Q: The target is a bacterial DUF4398 domain-containing protein, possibly just one domain of it: MDRLVALAVVAVSLGACGGMSREAARREVQQLTVLYQENRPKFVVQKQEMIQAKSCERATALRAAADELVKEAAMSPSKDDTLTLVQMELNQAAKECRAK

The starting binder is this nanobody: EVQLAESGGGLVEPGGSLRLSCAASGRTESIDYIGWGRQAPGKQRELVATISNNGRAIYVDSVKGRFTISRDNAKNTVYLQMNSLKPEDTAVYYCNAFRWEESPDDGDSWGQGTQVTVSS

This is the structural model for those sequences.
């Protein structure tokens, strides 16, 4: 139940603040997808914090990772509707971050 | 660039139905999903339903079983059939187009919105 703690531990490196690695971004998207399914209000808060903090490199990296993960899932027999919804949310967050 | 035009909003009593339409025009060949979001007063805009170019429909849990999204490819139009409407469904409903290969700097992916009000 403390997957948010695991998310923070995974992003321990201070170098991830403005320059997320591709692998770290992909892992975080998977964790956000679980959060979206299990606690959507908390997902919404984290999305708003990312936009308001103007951390647009982070938003862009998460969006790019979500795009990759959705394409990988669409090429498999199993589909992940929640991941697709998270991809769309992250796309919107990246756009809103840059508009402001 | 794509243009999205919503219609079909209105005032309806609880338990009633409405059918929203979204006509897409312009560069529609690259759209991967067309769908709907909504924004209630004082709340963040949330996704409602979306449909892929091959007909796969995805819904958020709060509308499953009540809303149906469908697509008429010949008309480049997406419909949202909303049944069993509740006061909490009151919002401005926006059509949305999503492309996998778009940049954050690409054009607007939302329409102007159509008001849906569910009130006795």
């Amino acid at each position: 139940m403390d997957r948010l703690v695991a998310l923070a531990v995974v992003a321990v490196s201070l170098g991830a603040c403005g320059g997320m690695s591709r692998e770290a971004a992909r892992r975080e998207v998977q964790q956000l997808t679980v959060l979206y399914q299990e606690n959507r209000p908390k997902f919404v808060v984290q999305k708003q914090e990312m936009i308001q903090a103007k951390s647009c490199e982070r938003a862009t990296a998460l969006r790019a990772a979500a795009d990759e993960l959705v394409k990988e899932a669409a090429m498999s027999p199993s589909k992940d509707d929640t991941l697709t919804l998270v991809q769309m949310e992250l796309n919107q967050a990246a756009k809103e971050c840059r508009a402001k | 660039e794509v243009q999205l035009a919503e219609s079909g909003g209105g005032l309806v009593e609880p338990g009633g139905s409405l059918r929203l339409s979204c006509a897409a025009s312009g560069r529609t060949e690259s759209i991967d999903y067309i769908g709907w979001g909504r924004q209630a007063p004082g709340k963040q805009r949330e996704l409602v339903a979306t449909i892929s170019n091959n007909g796969r429909a995805i819904y958020v849990d709060s509308v499953k079983g009540r809303f149906t999204i469908s697509r008429d490819n010949a008309k480049n139009t997406v419909y949202l059939q909303m049944n069993s409407l509740k006061p909490e469904d009151t919002a401005v409903y926006y059509c949305n187009a999503f492309r996998w290969e778009e940049s954050p700097d690409d054009g607007d992916s939302w329409g102007q919105g159509t008001q849906v009000t569910v009130s006795s």

How does it sit on the target?

A: Nothing here is measured; the structures and all effects on binding are a model's predictions. Numbering runs sequentially along each chain, with no antibody scheme.

The binder lies against target helices. Its Tyr33, Leu47, Thr50, Ile58 and Phe98 cover a largely nonpolar patch around target Thr84, Leu85 and Met88. Salt bridges join binder Arg56 to target Asp81 and binder Glu102 to target Lys95.

Q: Taking that as the working design, is Ser109Leu in CDR3 tolerated?

A: Yes, with predicted affinity about unchanged. Serine only grazes target Lys95, and leucine finds no lasting partner, so its extra nonpolar surface seems to go unused. Ser109 stays.

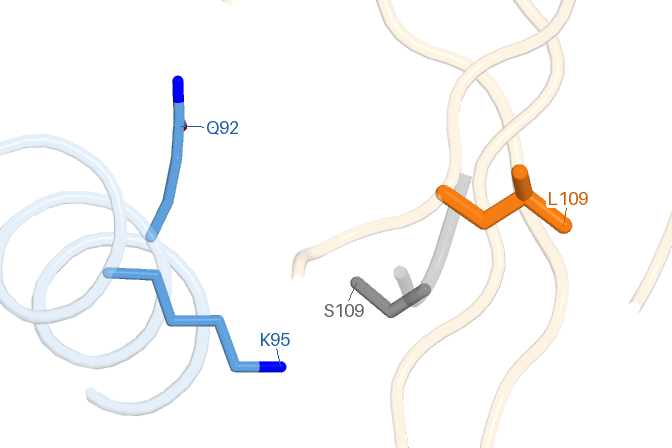
Ser109Leu, with the old side chain gray, the new one orange, and target Gln92 and Lys95 blue. In every panel, a dashed line is a polar contact in that particular model; only those that persist from model to model count as bonds in the text.

Q: Does Thr50Ile in CDR2 make binding tighter or looser?

A: Tighter, by prediction, and it joins the working design. Threonine rests against target Met88 alone, while isoleucine also reaches Thr84 and Leu85. A larger, nonpolar branched side chain probably suits this patch better, even though binder Tyr33 loses touch with Met88.

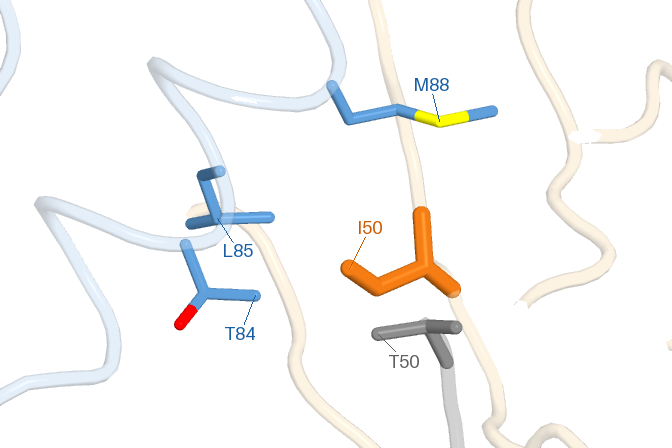
Thr50Ile beside target Thr84, Leu85 and Met88.

Q: If the working design acquires Phe98Val in CDR3, which way does binding move?

A: Downward, the model predicts, so Phe98 stays. The ring meets target Gln87, Met88 and Asn91, and valine keeps only the last two. The reduced coverage may be the cost, along with lost packing between binder Glu102 and target Lys95.

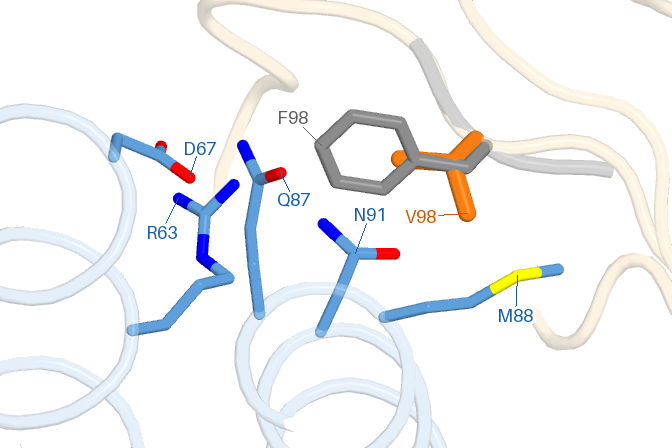
Phe98Val beside target Gln87, Met88 and Asn91.

Q: Is Arg99Asp in CDR3 tolerated without loss of affinity?

A: Yes, computed affinity holds about level, and the working design is unchanged. Arg99 makes a backbone hydrogen bond with target Arg63, which aspartate only brushes. A more suitable charge may offset the lost bond.

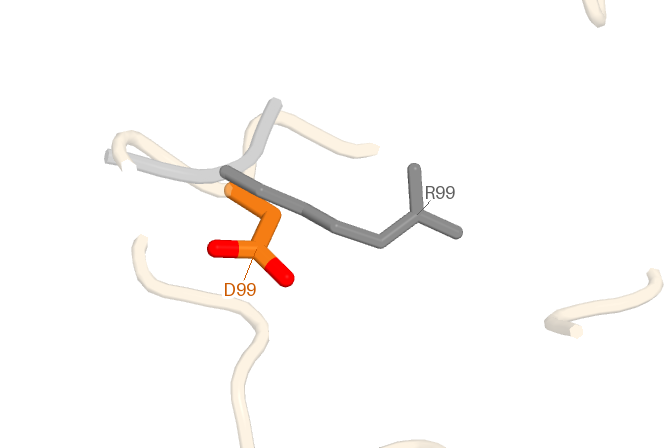
Arg99Asp, with no target residue near enough to draw.

Q: Does Arg56Lys + Ile58Val + Asn96Gln + Ser109Thr, across CDR2 and CDR3, bind more tightly or more loosely?

A: Far more loosely in the prediction, so it is dropped. Lys56 keeps the salt bridge to target Asp81, and Gln96 the hydrogen bond to target Gln92. Val58 loses target Thr84, and Thr109 loses a faint touch on target Lys95. These small differences hardly explain so large a fall, and no single substitution can be blamed.

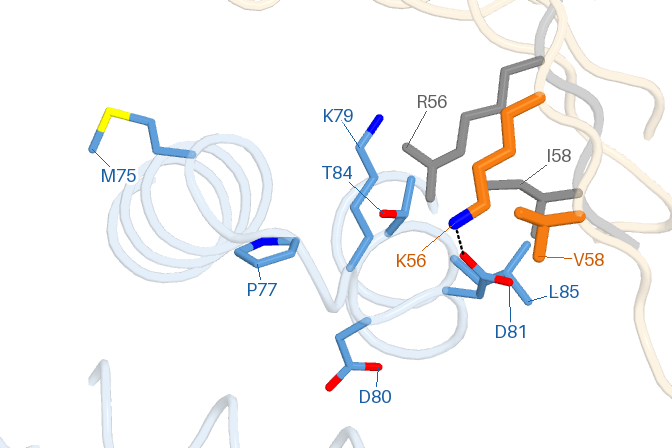
Arg56Lys + Ile58Val beside target Asp81, Thr84 and Leu85.

Q: Where would Asp105Arg in CDR3 take binding?

A: Downward, as modelled, so Asp105 remains. Aspartate sits at the edge of contact with target Arg98, and arginine puts a second positive charge there, which probably repels. Binder Phe98 also loses target Gln87.

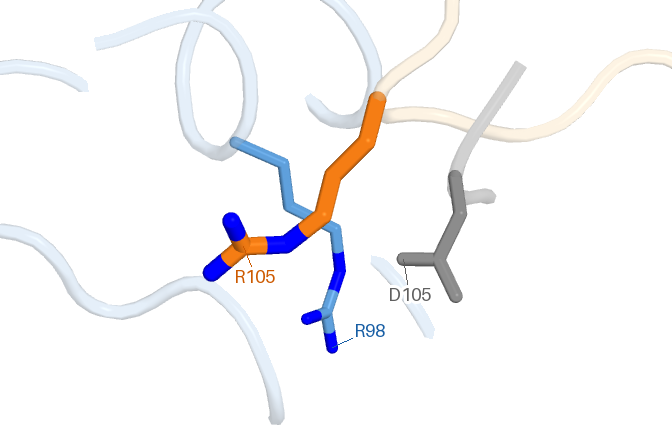
Asp105Arg beside target Arg98.

Q: Is Arg56Leu + Ile58Phe + Phe98Asp + Asp108Tyr, in CDR2 and CDR3, tolerated?

A: No, predicted affinity falls, and none is kept. Leu56 gives up the salt bridge to target Asp81, while Phe58 adds target Lys79. Asp98 trades packing around target Met88 for bonds to Asn91 and Lys95, and Tyr108 lies against target Gln92, Lys95 and Glu96. The new contacts apparently fail to repay the losses, though the individual effects cannot be separated.

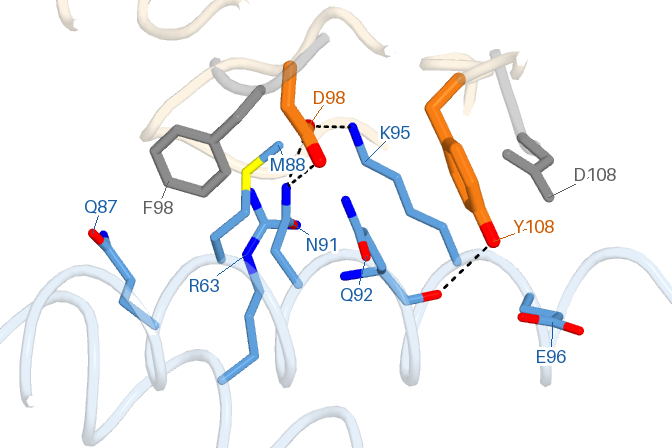
Phe98Asp + Asp108Tyr beside target Met88, Asn91, Gln92, Lys95 and Glu96.

Q: Is binding tighter or looser with Asp108Asn alone?

A: It is predicted to be tighter, and Asn108 is carried forward. Aspartate sits close to the like charge of target Glu96. Asparagine, similar in size but neutral, probably relieves that repulsion, and it settles against target Lys95. Binder Glu102 also gains a hydrogen bond to target Asn91.

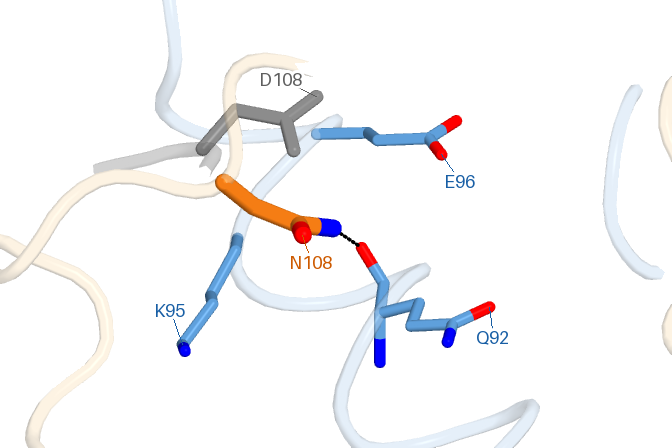
Asp108Asn beside target Gln92, Lys95 and Glu96.

Q: Suppose the working design takes Phe98Arg. Which way does binding go?

A: Steeply downward in the model, so Phe98 stays. Phenylalanine covers target Gln87, Met88 and Asn91, but with arginine the binder cannot be placed reliably. A long, charged side chain may fit poorly beside Met88, though there are no new contacts to confirm that.

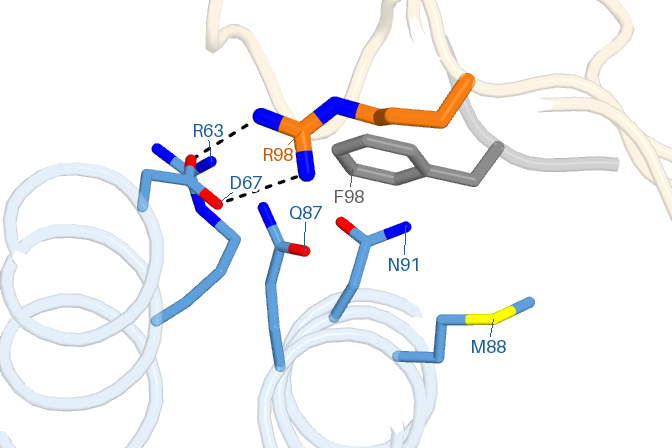
Phe98Arg with target Gln87, Met88 and Asn91.

Q: Can CDR1 take Tyr33Phe without losing affinity?

A: No, a loss is predicted, and Tyr33 is retained. Both rings lie against target Thr84, so the local contacts do not explain why the hydroxyl matters. Farther away, binder Glu102 loses its bond to target Asn91, and target Arg98 exchanges packing with binder Pro104 for a salt bridge with binder Asp105.

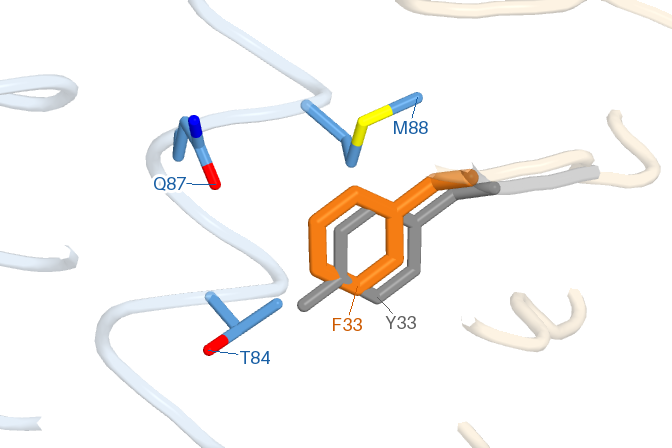
Tyr33Phe beside target Thr84, Gln87 and Met88.

Q: Does Phe98Val + Trp100Leu + Glu102Asp + Gly107Pro, all in CDR3, tighten or loosen binding?

A: It tightens predicted binding, and all four enter the working design. Val98 keeps target Met88 and Asn91 but loses Gln87. Leu100 gives up tryptophan's contacts with target Asp67, Val70 and Lys71 and makes a backbone hydrogen bond with Arg63. Asp102 still holds target Arg63 and Lys95, while Pro107, like glycine, only skims Lys95 but may stiffen the loop.

Elsewhere, binder Asn96 bonds to target Gln92 and binder Asp105 to target Arg98, while binder Arg45 loses a salt bridge to target Glu96. Since Phe98Val alone is unfavorable in an earlier design, its companions probably offset it or change what that position needs.

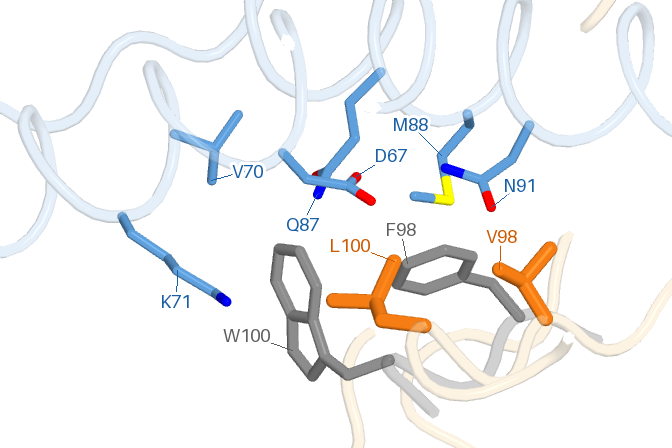
Trp100Leu + Phe98Val beside target Asp67, Val70, Lys71, Met88 and Asn91.

Q: Which direction would binding move with Tyr33His?

A: Sharply downward, by prediction, so tyrosine stays. It now covers target Thr84 and Met88, whereas the smaller, more polar histidine scarcely reaches Thr84. With phenylalanine also falling short, both tyrosine's ring and its hydroxyl seem to count.

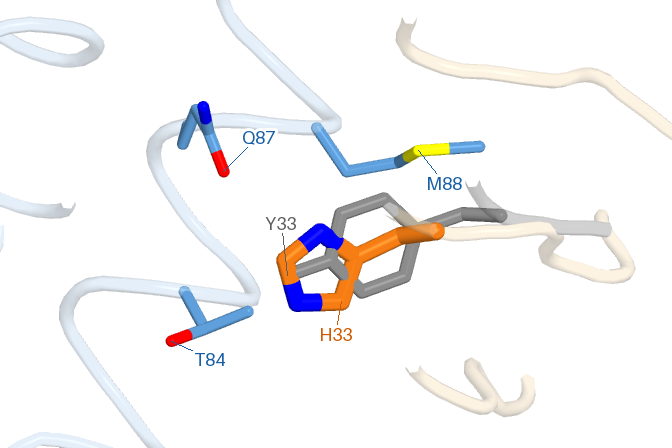
Tyr33His beside target Thr84, Gln87 and Met88.

Q: Is Ile50His + Asn96Leu + Asp102Gln + Asp105Ser tolerated?

A: No, much of the predicted affinity is lost, and the design is set aside. The original residues supply packing against target Leu85 and Met88, a hydrogen bond to Gln92, and salt bridges to Lys95 and Arg98. No dependable bound arrangement emerges afterward. Disturbing so many anchors is a plausible cause, but their shares are unknown.

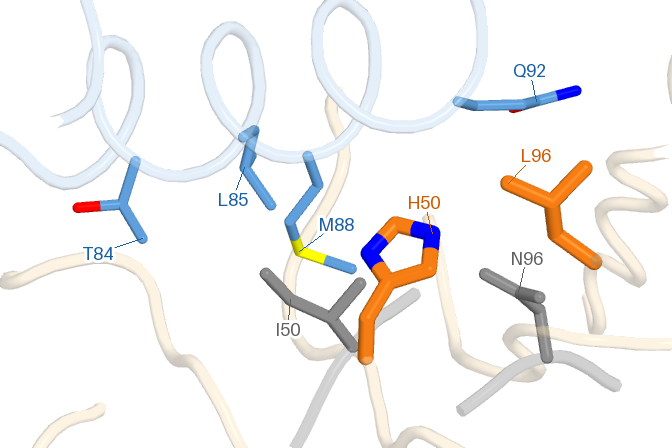
Ile50His + Asn96Leu with target Thr84, Leu85, Met88 and Gln92.

Q: On the present working design, does Arg99Asp bind more tightly or more loosely?

A: More tightly, the model says, and it is adopted. Arginine here only grazes target Arg63, and aspartate grazes Arg63 and Asn91, but binder Asp102 gains a salt bridge to Arg63. Removing a nearby positive charge may help that pairing. Unlike in the earlier design, position 99 also has no backbone bond to lose.

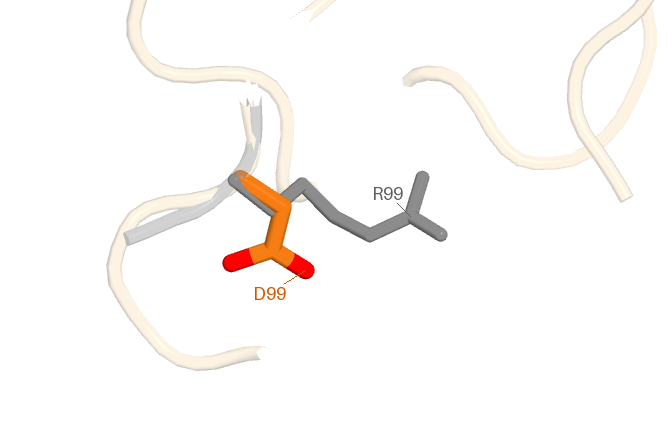
Arg99Asp, with no target residue within drawing distance.

Q: If CDR3 acquires Asp106Glu, where does binding go?

A: Probably nowhere; the prediction stays flat, and Asp106 remains. Either acid makes only glancing contact with target Lys95, so the extra length appears to offer little.

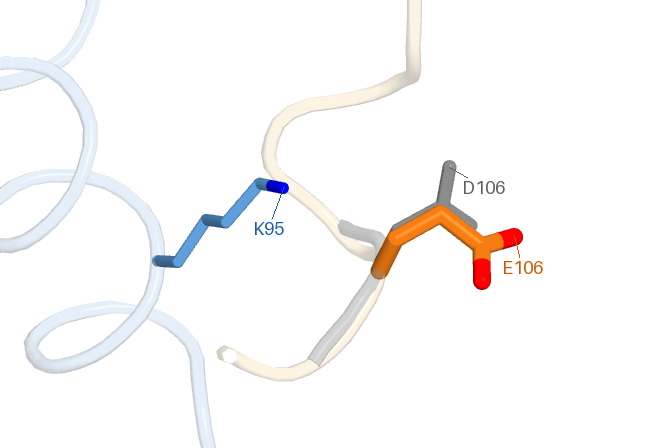
Asp106Glu beside target Lys95.

Q: Is Asn96Gly, at the base of CDR3, tolerated?

A: No, computed affinity drops heavily, so Asn96 is kept. Its hydrogen bond to target Gln92 disappears, and glycine hardly reaches target Met88. A new backbone bond from binder Ala97 to Gln92 apparently cannot compensate, and glycine may also loosen the loop.

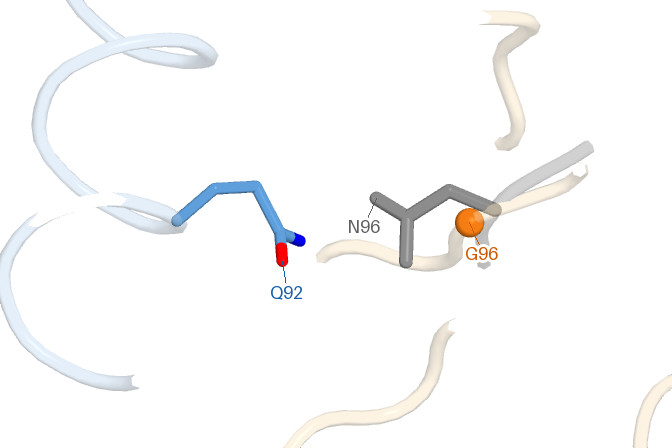
Asn96Gly beside target Gln92.

Q: Does Ile58Lys in CDR2 give tighter or looser binding?

A: Far looser, as predicted, and Ile58 stays. Isoleucine fits against target Asp81, Thr84 and Leu85, while the lysine design has no trustworthy placement. Although lysine could in principle pair with Asp81, the site probably depends more on nonpolar packing.

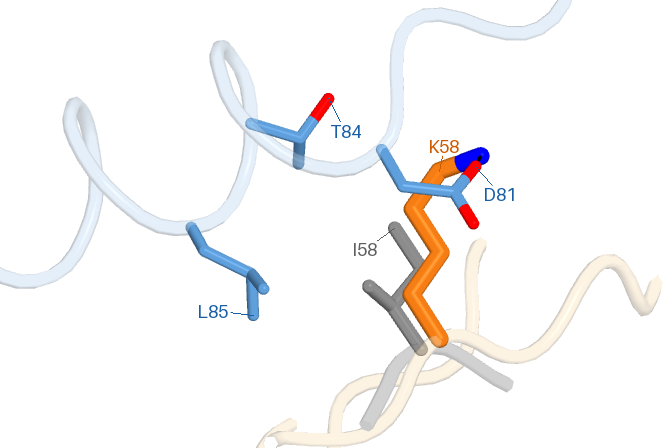
Ile58Lys with target Asp81, Thr84 and Leu85.

Q: Which design comes out best overall?

A: The one carrying Thr50Ile + Phe98Val + Arg99Asp + Trp100Leu + Glu102Asp + Gly107Pro + Asp108Asn. It is predicted to bind far better than the start, with a confidently modelled interface.

Its sequence is: EVQLAESGGGLVEPGGSLRLSCAASGRTESIDYIGWGRQAPGKQRELVAIISNNGRAIYVDSVKGRFTISRDNAKNTVYLQMNSLKPEDTAVYYCNAVDLEDSPDDPNSWGQGTQVTVSS

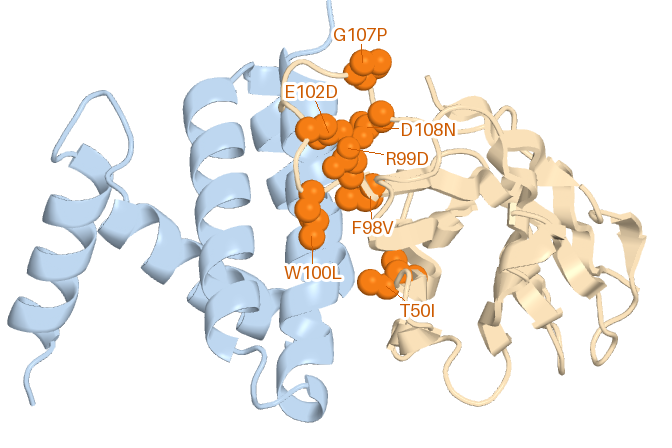
The final complex, with the target pale blue, the binder pale orange and the substituted side chains as orange spheres.

Q: What does this target want from a binder?

A: The predictions favor nonpolar cover over target Thr84, Leu85 and Met88, supplied by binder Tyr33, Leu47, Ile50 and Ile58. Binder position 98 also does best nonpolar, with valine favored only alongside other CDR3 substitutions.

Around that core, they favor matched polar partners. Binder Asn96 bonds to target Gln92, binder Arg56 pairs with target Asp81, and a neutral Asn108 avoids the charge of target Glu96. An acidic stretch of CDR3, with Asp99, Asp102 and Asp105, faces target Arg63, Lys95 and Arg98. The framework adds contacts with target Gln37, Arg40 and Gln48, though no substitution probes them.

They disfavor positive charge at binder positions 58, 98 and 105, phenylalanine or histidine at 33, and glycine at 96. The single substitutions at the marginal positions 106 and 109 change little, while Arg99Asp suggests that a substitution with no effect can be worth revisiting once its neighbors change.